Q: What is the target, and where does the binder sit on it?

A: The target is an ArsC family transcriptional regulator, or possibly one domain of it. The binder, a nanobody, is modelled against a helix, a strand and the neighbouring loops. All structures and effects on binding here are computed, from a prediction model's assessment of the interface, and none is measured.

Q: The target sequence is: MLTIYVIHNCDTCRKAIKALDASGHPYQVHDLRKDGVSAALLEHILERVPVMTLLNKRSTTWRNLSDADKSGVDTDDLDSNKVRSLLMANPTLIKRPLLDTGDEIRVGYRDGDYDNL

The starting nanobody is: ELQLVESGGGLVQAGGSLTVSCAASGRTLSNYGMGWSRQAPGKERELVAGIELFGDTEYADTVKGRFTISRDNAKNTLYLQMNSLKPEDTAMYYCAAFLGSFRKMPPDYWGQGTQVTVSG

The predicted pose of the binder on its target:
Amino acid sequence: MLTIYVIHNCDTCRKAIKALDASGHPYQVHDLRKDGVSAALLEHILERVPVMTLLNKRSTTWRNLSDADKSGVDTDDLDSNKVRSLLMANPTLIKRPLLDTGDEIRVGYRDGDYDNL
Amino acid sequence: ELQLVESGGGLVQAGGSLTVSCAASGRTLSNYGMGWSRQAPGKERELVAGIELFGDTEYADTVKGRFTISRDNAKNTLYLQMNSLKPEDTAMYYCAAFLGSFRKMPPDYWGQGTQVTVSG
Repeated sequence: MLTIYVIHNCDTCRKAIKALDASGHPYQVHDLRKDGVSAALLEHILERVPVMTLLNKRSTTWRNLSDADKSGVDTDDLDSNKVRSLLMANPTLIKRPLLDTGDEIRVGYRDGDYDNL
Repeated sequence: ELQLVESGGGLVQAGGSLTVSCAASGRTLSNYGMGWSRQAPGKERELVAGIELFGDTEYADTVKGRFTISRDNAKNTLYLQMNSLKPEDTAMYYCAAFLGSFRKMPPDYWGQGTQVTVSG
């Protein structure tokens, strides 16, 4: 079962969903904002995707964080409690879409990325 | 679990209009492709209108130009506006939700249906 993690009103997410629709594979949708990010979900994602790959540094939320707030989140010396709290409270800091294929989690979307599902 | 409850069915004269609604609970409707299927007495259930997750719609040829599917995500509700109704439109109307495209997948969730009867 495919699961795609999105935020609605995201153009890249719309393109990814259209590609999944064309693929004919069944999939579940999880809206990171409306459905939330549980501790269990975040552990599942972080076991498969490095924090540095997962962080959406283009978000206004990220740009508004102080250097102190970013410490332990975007560096090699990670503070796991701070990472968890920040991402659970701020879903826009998570890159989207994320596609969980059961075998891997794919981050982002460009044309053709889902051709090999 | 996603639950779907239809309402708004009733008796209407040929040429008239009617809106049926499908209230969703338990899950967010906006995470699903959605559709309306109908079943007339003695006939198989058929999909008459579908809406993909991001808004693309499609209609059965028998209802094109007369029926409009829409949804209101704030109210977690799917609608079917039916205009220029014909006796042939008489059926039980079912709300359906899809894990994937309604164009490629069978529904995964159904409502109980609402009866539409077109007289004349």

Numbering runs sequentially along each chain, with no antibody scheme. What does the starting interface look like?

A: In the nanobody's CDR1, T28 and N31 hydrogen-bond to target D35, and S30 meets target H8. In CDR2, L53 and F54 gather around target I17. CDR3 reaches target D21, A22 and P26.

Q: What does the replacement F54->L do in CDR2?

A: It is predicted to impair binding severely. F54 rests against target C13, R14 and I17, whereas the leucine variant has no reliable placement. Losing the broad ring may remove support that this design needs. The start remains the best design so far.

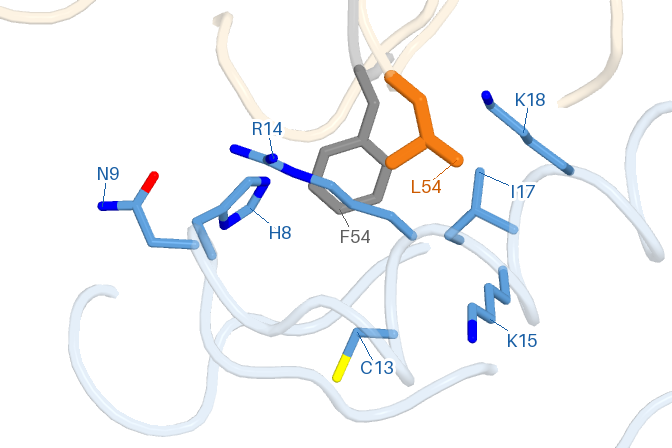
F54->L is overlaid on the earlier pose near target C13, R14 and I17, with the old side chain gray, the new one orange and target residues blue. Throughout, dashed lines are the polar contacts of just the one model drawn; only those that persist from model to model count as bonds in the text.

Q: And G100->Y, in CDR3?

A: The variant is far less likely to bind, by the model. G100 only grazes target D21 and Y27, and with tyrosine the model cannot settle on a complex. There may be no room for a ring, so glycine stays.

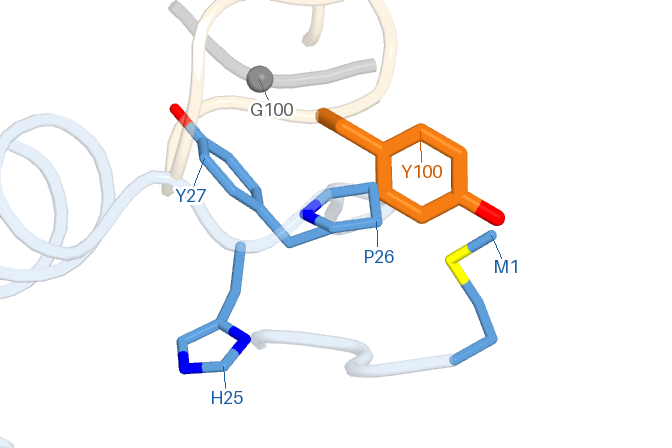
G100->Y is laid onto the earlier pose beside target H25, P26 and Y27.

Q: What about S101->T, next door?

A: That is computed to be strongly unfavorable and is dropped. Serine lies against target D21, while threonine leaves the docking uncertain. Its extra methyl group may crowd the contact or distort the loop.

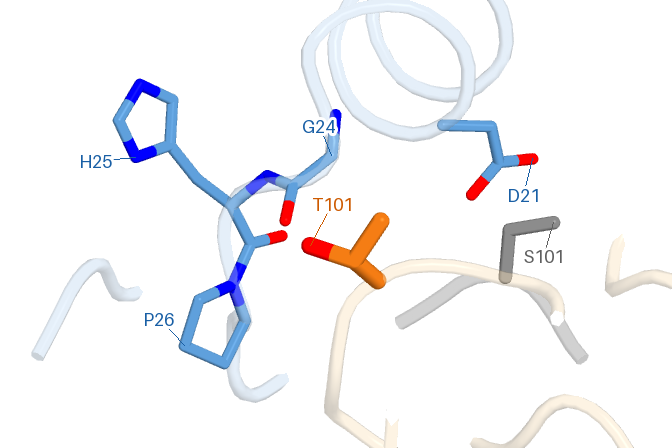
S101->T appears on the earlier pose with target D21, G24 and P26.

Q: How does S30->Y + F54->L fare?

A: The pair is predicted to improve binding greatly, giving the new best design so far. S30 touches target H8 and shares a backbone hydrogen bond with it. Y30 loses that bond but spreads across target H8, D31 and K34. L54 keeps target R14 and I17 and exchanges C13 for K18.

Since F54->L alone fares so poorly, tyrosine makes the difference when leucine is present, perhaps by anchoring CDR1 over a wider surface. Whether leucine beats phenylalanine alongside Y30 is untested.

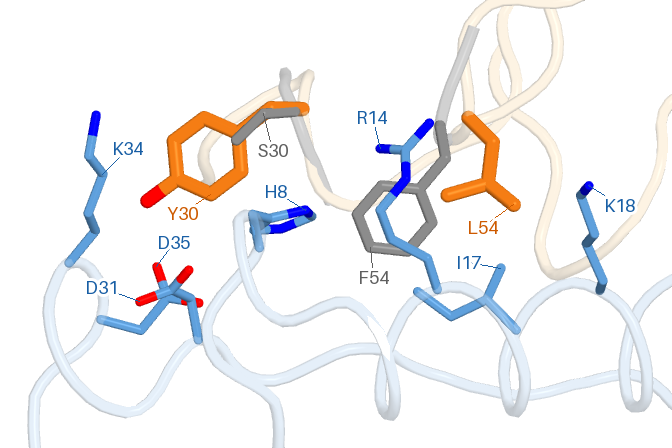
S30->Y + F54->L is shown with target H8, R14, I17, K18, D31 and K34.

Q: Building on that pair, what does L54->D do?

A: Binding becomes much less likely, by the model, so leucine stays. L54 contacts target R14, I17 and K18, but aspartate yields no dependable pose. Despite its two positive residues, this patch seems to want a nonpolar partner for the isoleucine and the long carbon stems of arginine and lysine.

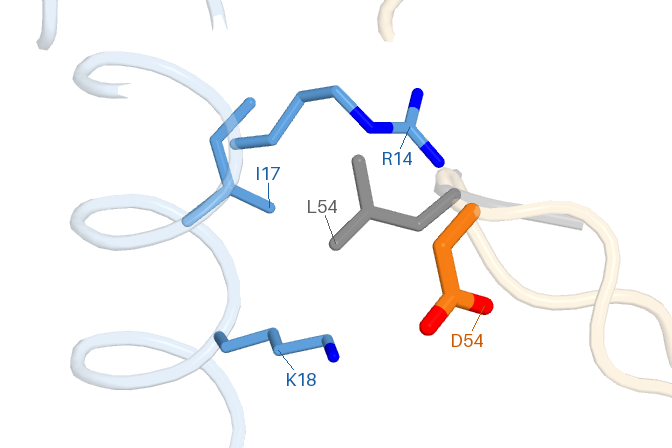
L54->D is superimposed on the earlier pose by target R14, I17 and K18.

Q: What happens with Y30->F?

A: It is predicted to impair binding sharply and is not kept. Y30 lies against target H8, D31 and K34, and without its hydroxyl the nanobody cannot be placed confidently. A polar tip probably suits these polar neighbours, although Y30 shows no hydrogen bond at this stage.

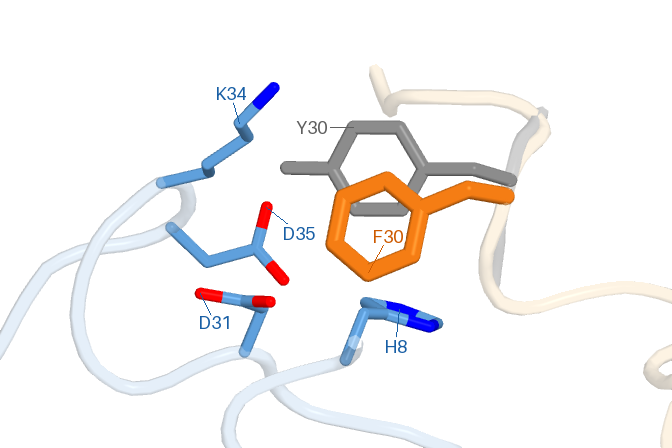
Y30->F is set on the earlier pose among target H8, D31, K34 and D35.

Q: How about G100->M?

A: This step is computed to be highly unfavorable. Glycine's light touch on target D21 and Y27 gives way to an uncertain pose, suggesting that even a flexible side chain is hard to accommodate.

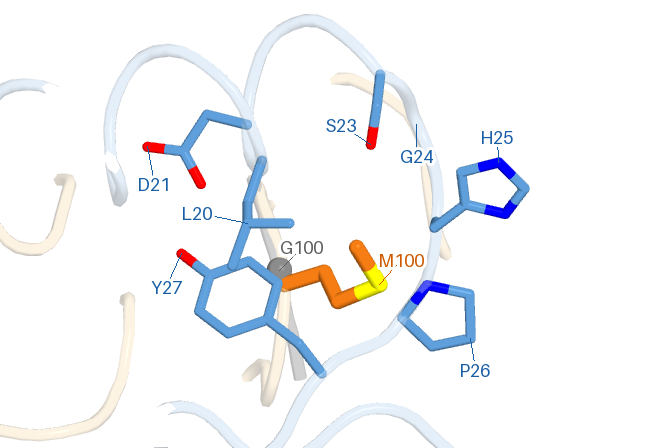
G100->M is overlaid on the earlier pose near target L20, D21 and Y27.

Q: And G100->L?

A: It too is far less likely to bind, by the model, and no convincing complex emerges. Glycine stays, probably because the loop needs its small size or backbone freedom beside target D21 and Y27.

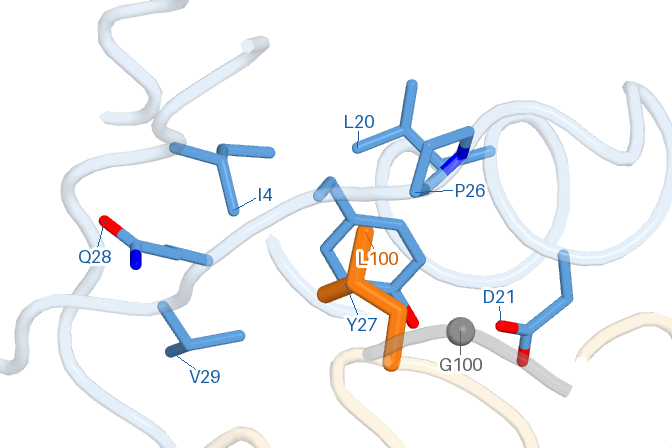
G100->L is placed on the earlier pose with target L20, D21, Y27 and V29.

Q: What comes of N31->E, in CDR1?

A: It is predicted to impair binding heavily, so N31 remains. Asparagine touches target V29 and hydrogen-bonds to target D35, while the glutamate variant has no trustworthy pose. Putting a negative charge in place of a hydrogen-bond donor beside aspartate is a plausible cause.

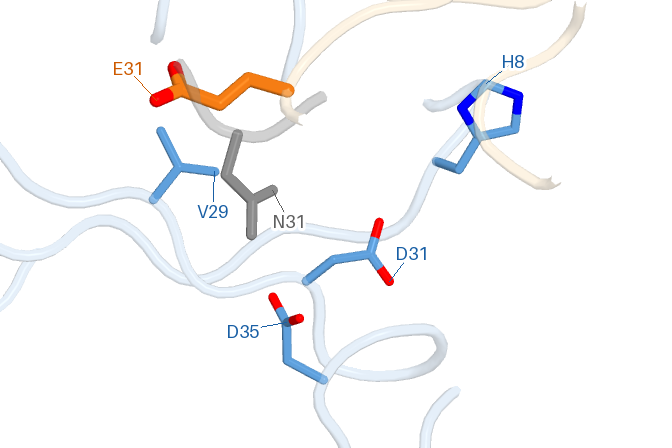
N31->E is shown with target H8, V29, D31 and D35.

Q: What does D108->M do in CDR3?

A: It is computed to be favorable and joins the best design so far. Neither residue makes a consistent contact with the target, so the contacts do not explain the gain.

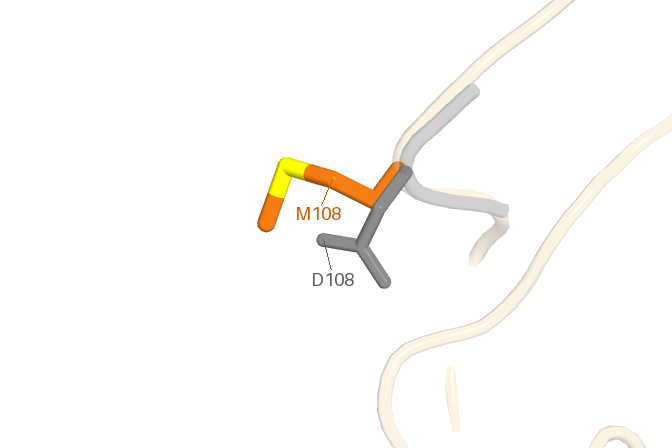
D108->M is shown with no target residue near enough to draw.

Q: What about Y30->S + L99->Y?

A: Predicted binding is about unchanged, and the pair is not adopted. S30 only brushes target H8 and K34, where Y30 sits snugly. In CDR3, Y99 retains leucine's contact with target M1 and its backbone-to-backbone hydrogen bond with target Y27, and adds packing and a hydrogen bond with target Q28. A loss and a gain may be cancelling.

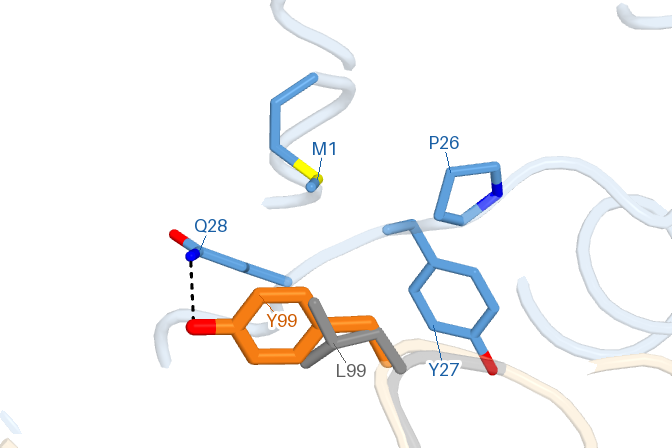
The L99->Y half of the pair is shown with target M1, P26, Y27 and Q28.

Q: And L99->F by itself?

A: It is computed to be roughly neutral, so L99 stays. F99 preserves the contacts with target M1 and Y27 and reaches Q28, while binder Y30 gains a hydrogen bond to target D35. These additions bring no clear predicted benefit.

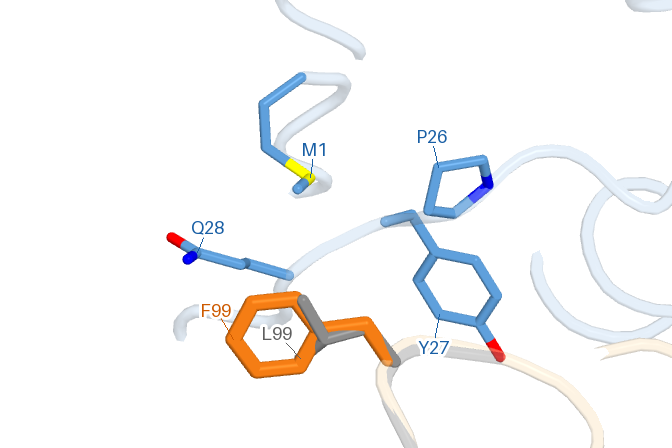
L99->F is shown beside target M1, Y27 and Q28.

Q: What does Y30->S do alone?

A: It makes the nanobody less likely to bind, by the model, so Y30 is retained. Serine loses the ring's contacts with target H8 and K34 and forms no lasting ones of its own. As the same replacement is neutral when paired with L99->Y, Y99 appears to compensate, possibly through target Q28.

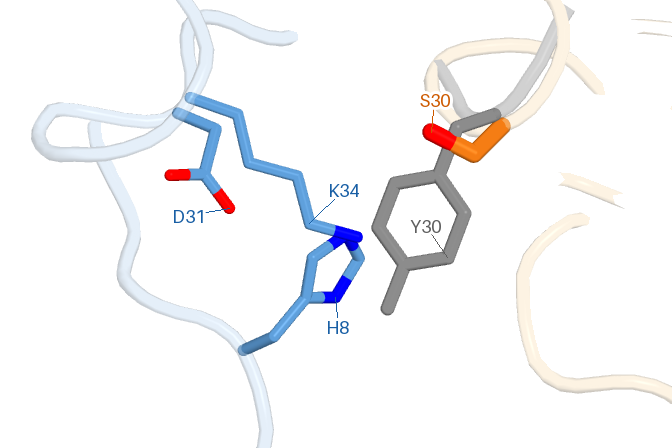
Y30->S is shown near target H8, D31 and K34.

Q: How does T28->S fare in CDR1?

A: It is predicted to improve binding and is carried forward. Threonine and serine both merely skim target D35, so the contacts leave the benefit of removing a methyl group unexplained.

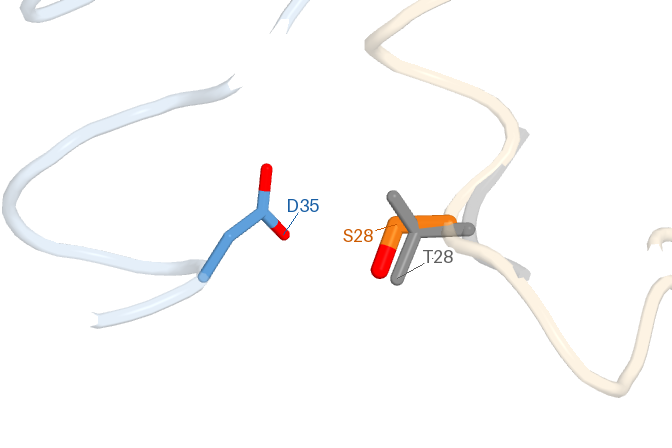
T28->S is shown next to target D35.

Q: What is the effect of N31->R + L54->Y?

A: Together they are computed to be unfavorable, and neither is kept. R31 forms a salt bridge with target D35, replacing asparagine's hydrogen bonds to H8 and D35 and its contact with V29. Y54 holds target R14 and I17 but loses K18. Elsewhere, binder Y30 shifts from target H8 to D31, and binder L99 loses a contact with target Q28. This step alone cannot divide the blame.

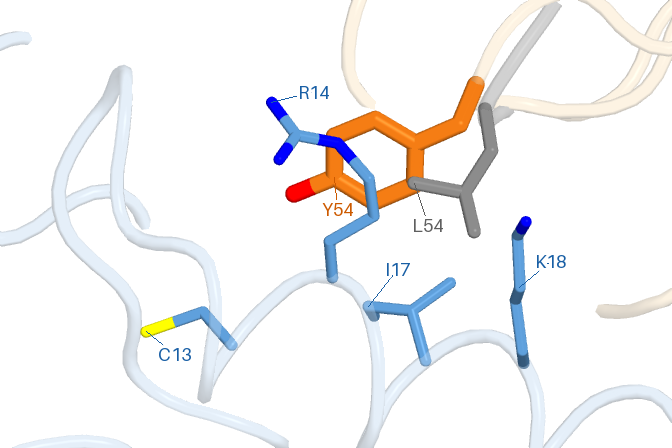
The L54->Y half of the pair is shown with target C13, R14, I17 and K18.

Q: And K104->R, in CDR3?

A: The variant is about as likely to bind, by the model, and lysine stays. Both residues hydrogen-bond to the backbone of target A22, with lysine leaning on target G24 and arginine on A22 itself. Either long, positive donor seems adequate.

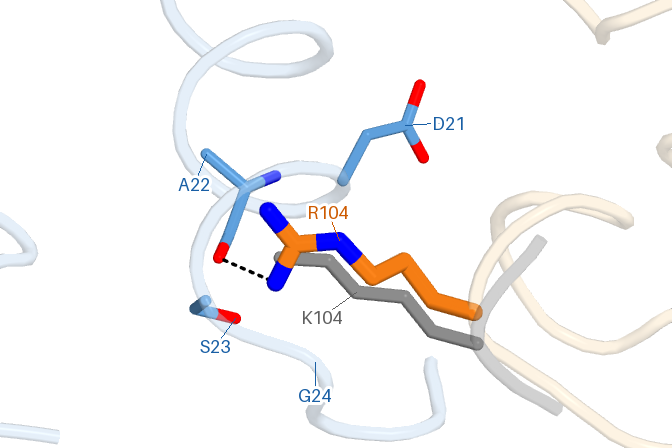
K104->R is shown beside target D21, A22, S23 and G24.

Q: What about L54->Y on its own?

A: It is predicted to impair binding, so leucine remains. Y54 touches the same target residues, R14, I17 and K18, and adds a backbone hydrogen bond with R14, but binder K104 loses contact with target G24. The larger, more polar side chain may shift how the nanobody sits, though the contacts do not establish that.

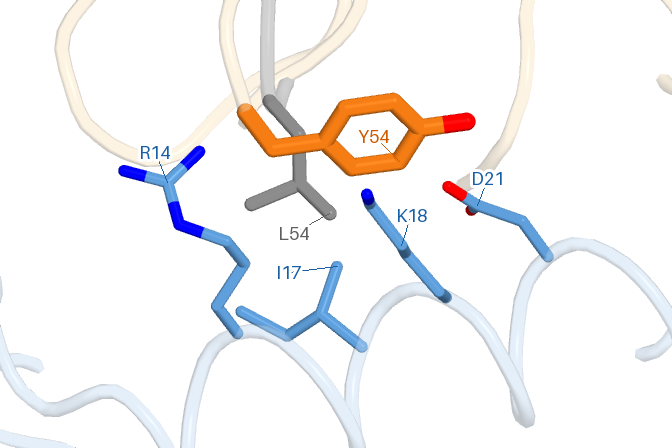
L54->Y is shown with target R14, I17, K18 and D21.

Q: Which design ranks best overall?

A: The one carrying T28->S + S30->Y + F54->L + D108->M. By the model it is far more likely to bind than the start, and its predicted interface is moderately confident.

Its sequence is: ELQLVESGGGLVQAGGSLTVSCAASGRSLYNYGMGWSRQAPGKERELVAGIELLGDTEYADTVKGRFTISRDNAKNTLYLQMNSLKPEDTAMYYCAAFLGSFRKMPPMYWGQGTQVTVSG

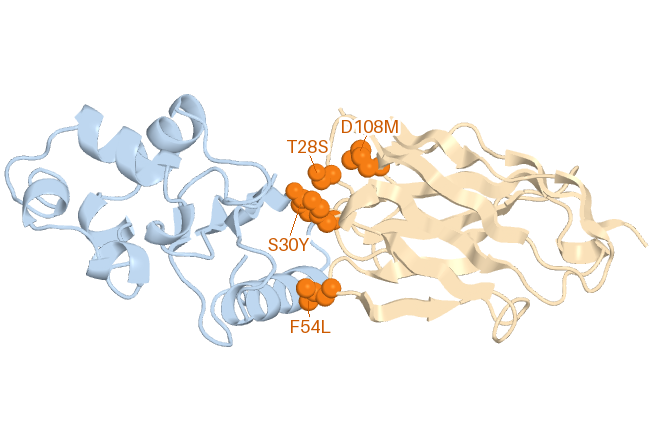
The whole final complex shows the target in pale blue, the binder in pale orange and the side chains that differ from the start as orange spheres.

Q: What does this target want from a binder?

A: In CDR1, the predictions favor tyrosine at 30, covering target H8 and K34 and hydrogen-bonding to D35, and asparagine at 31, bonding to target H8 and D35. In CDR2, nonpolar L53 and L54 surround target I17, although L54 fares poorly as a lone change to the start.

In CDR3, position 99 pairs with the backbone of target Y27 and accepts leucine or an aromatic ring. Small residues suit 100 and 101, lysine or arginine at 104 reaches target A22, and M105 rests on target P26. S28 and M108 are favored without an evident contact to explain them.

The predictions argue against bulk at binder position 100, threonine at 101, acidic residues at 31 or 54, tyrosine at 54, and removing the hydroxyl or ring of Y30 without compensation.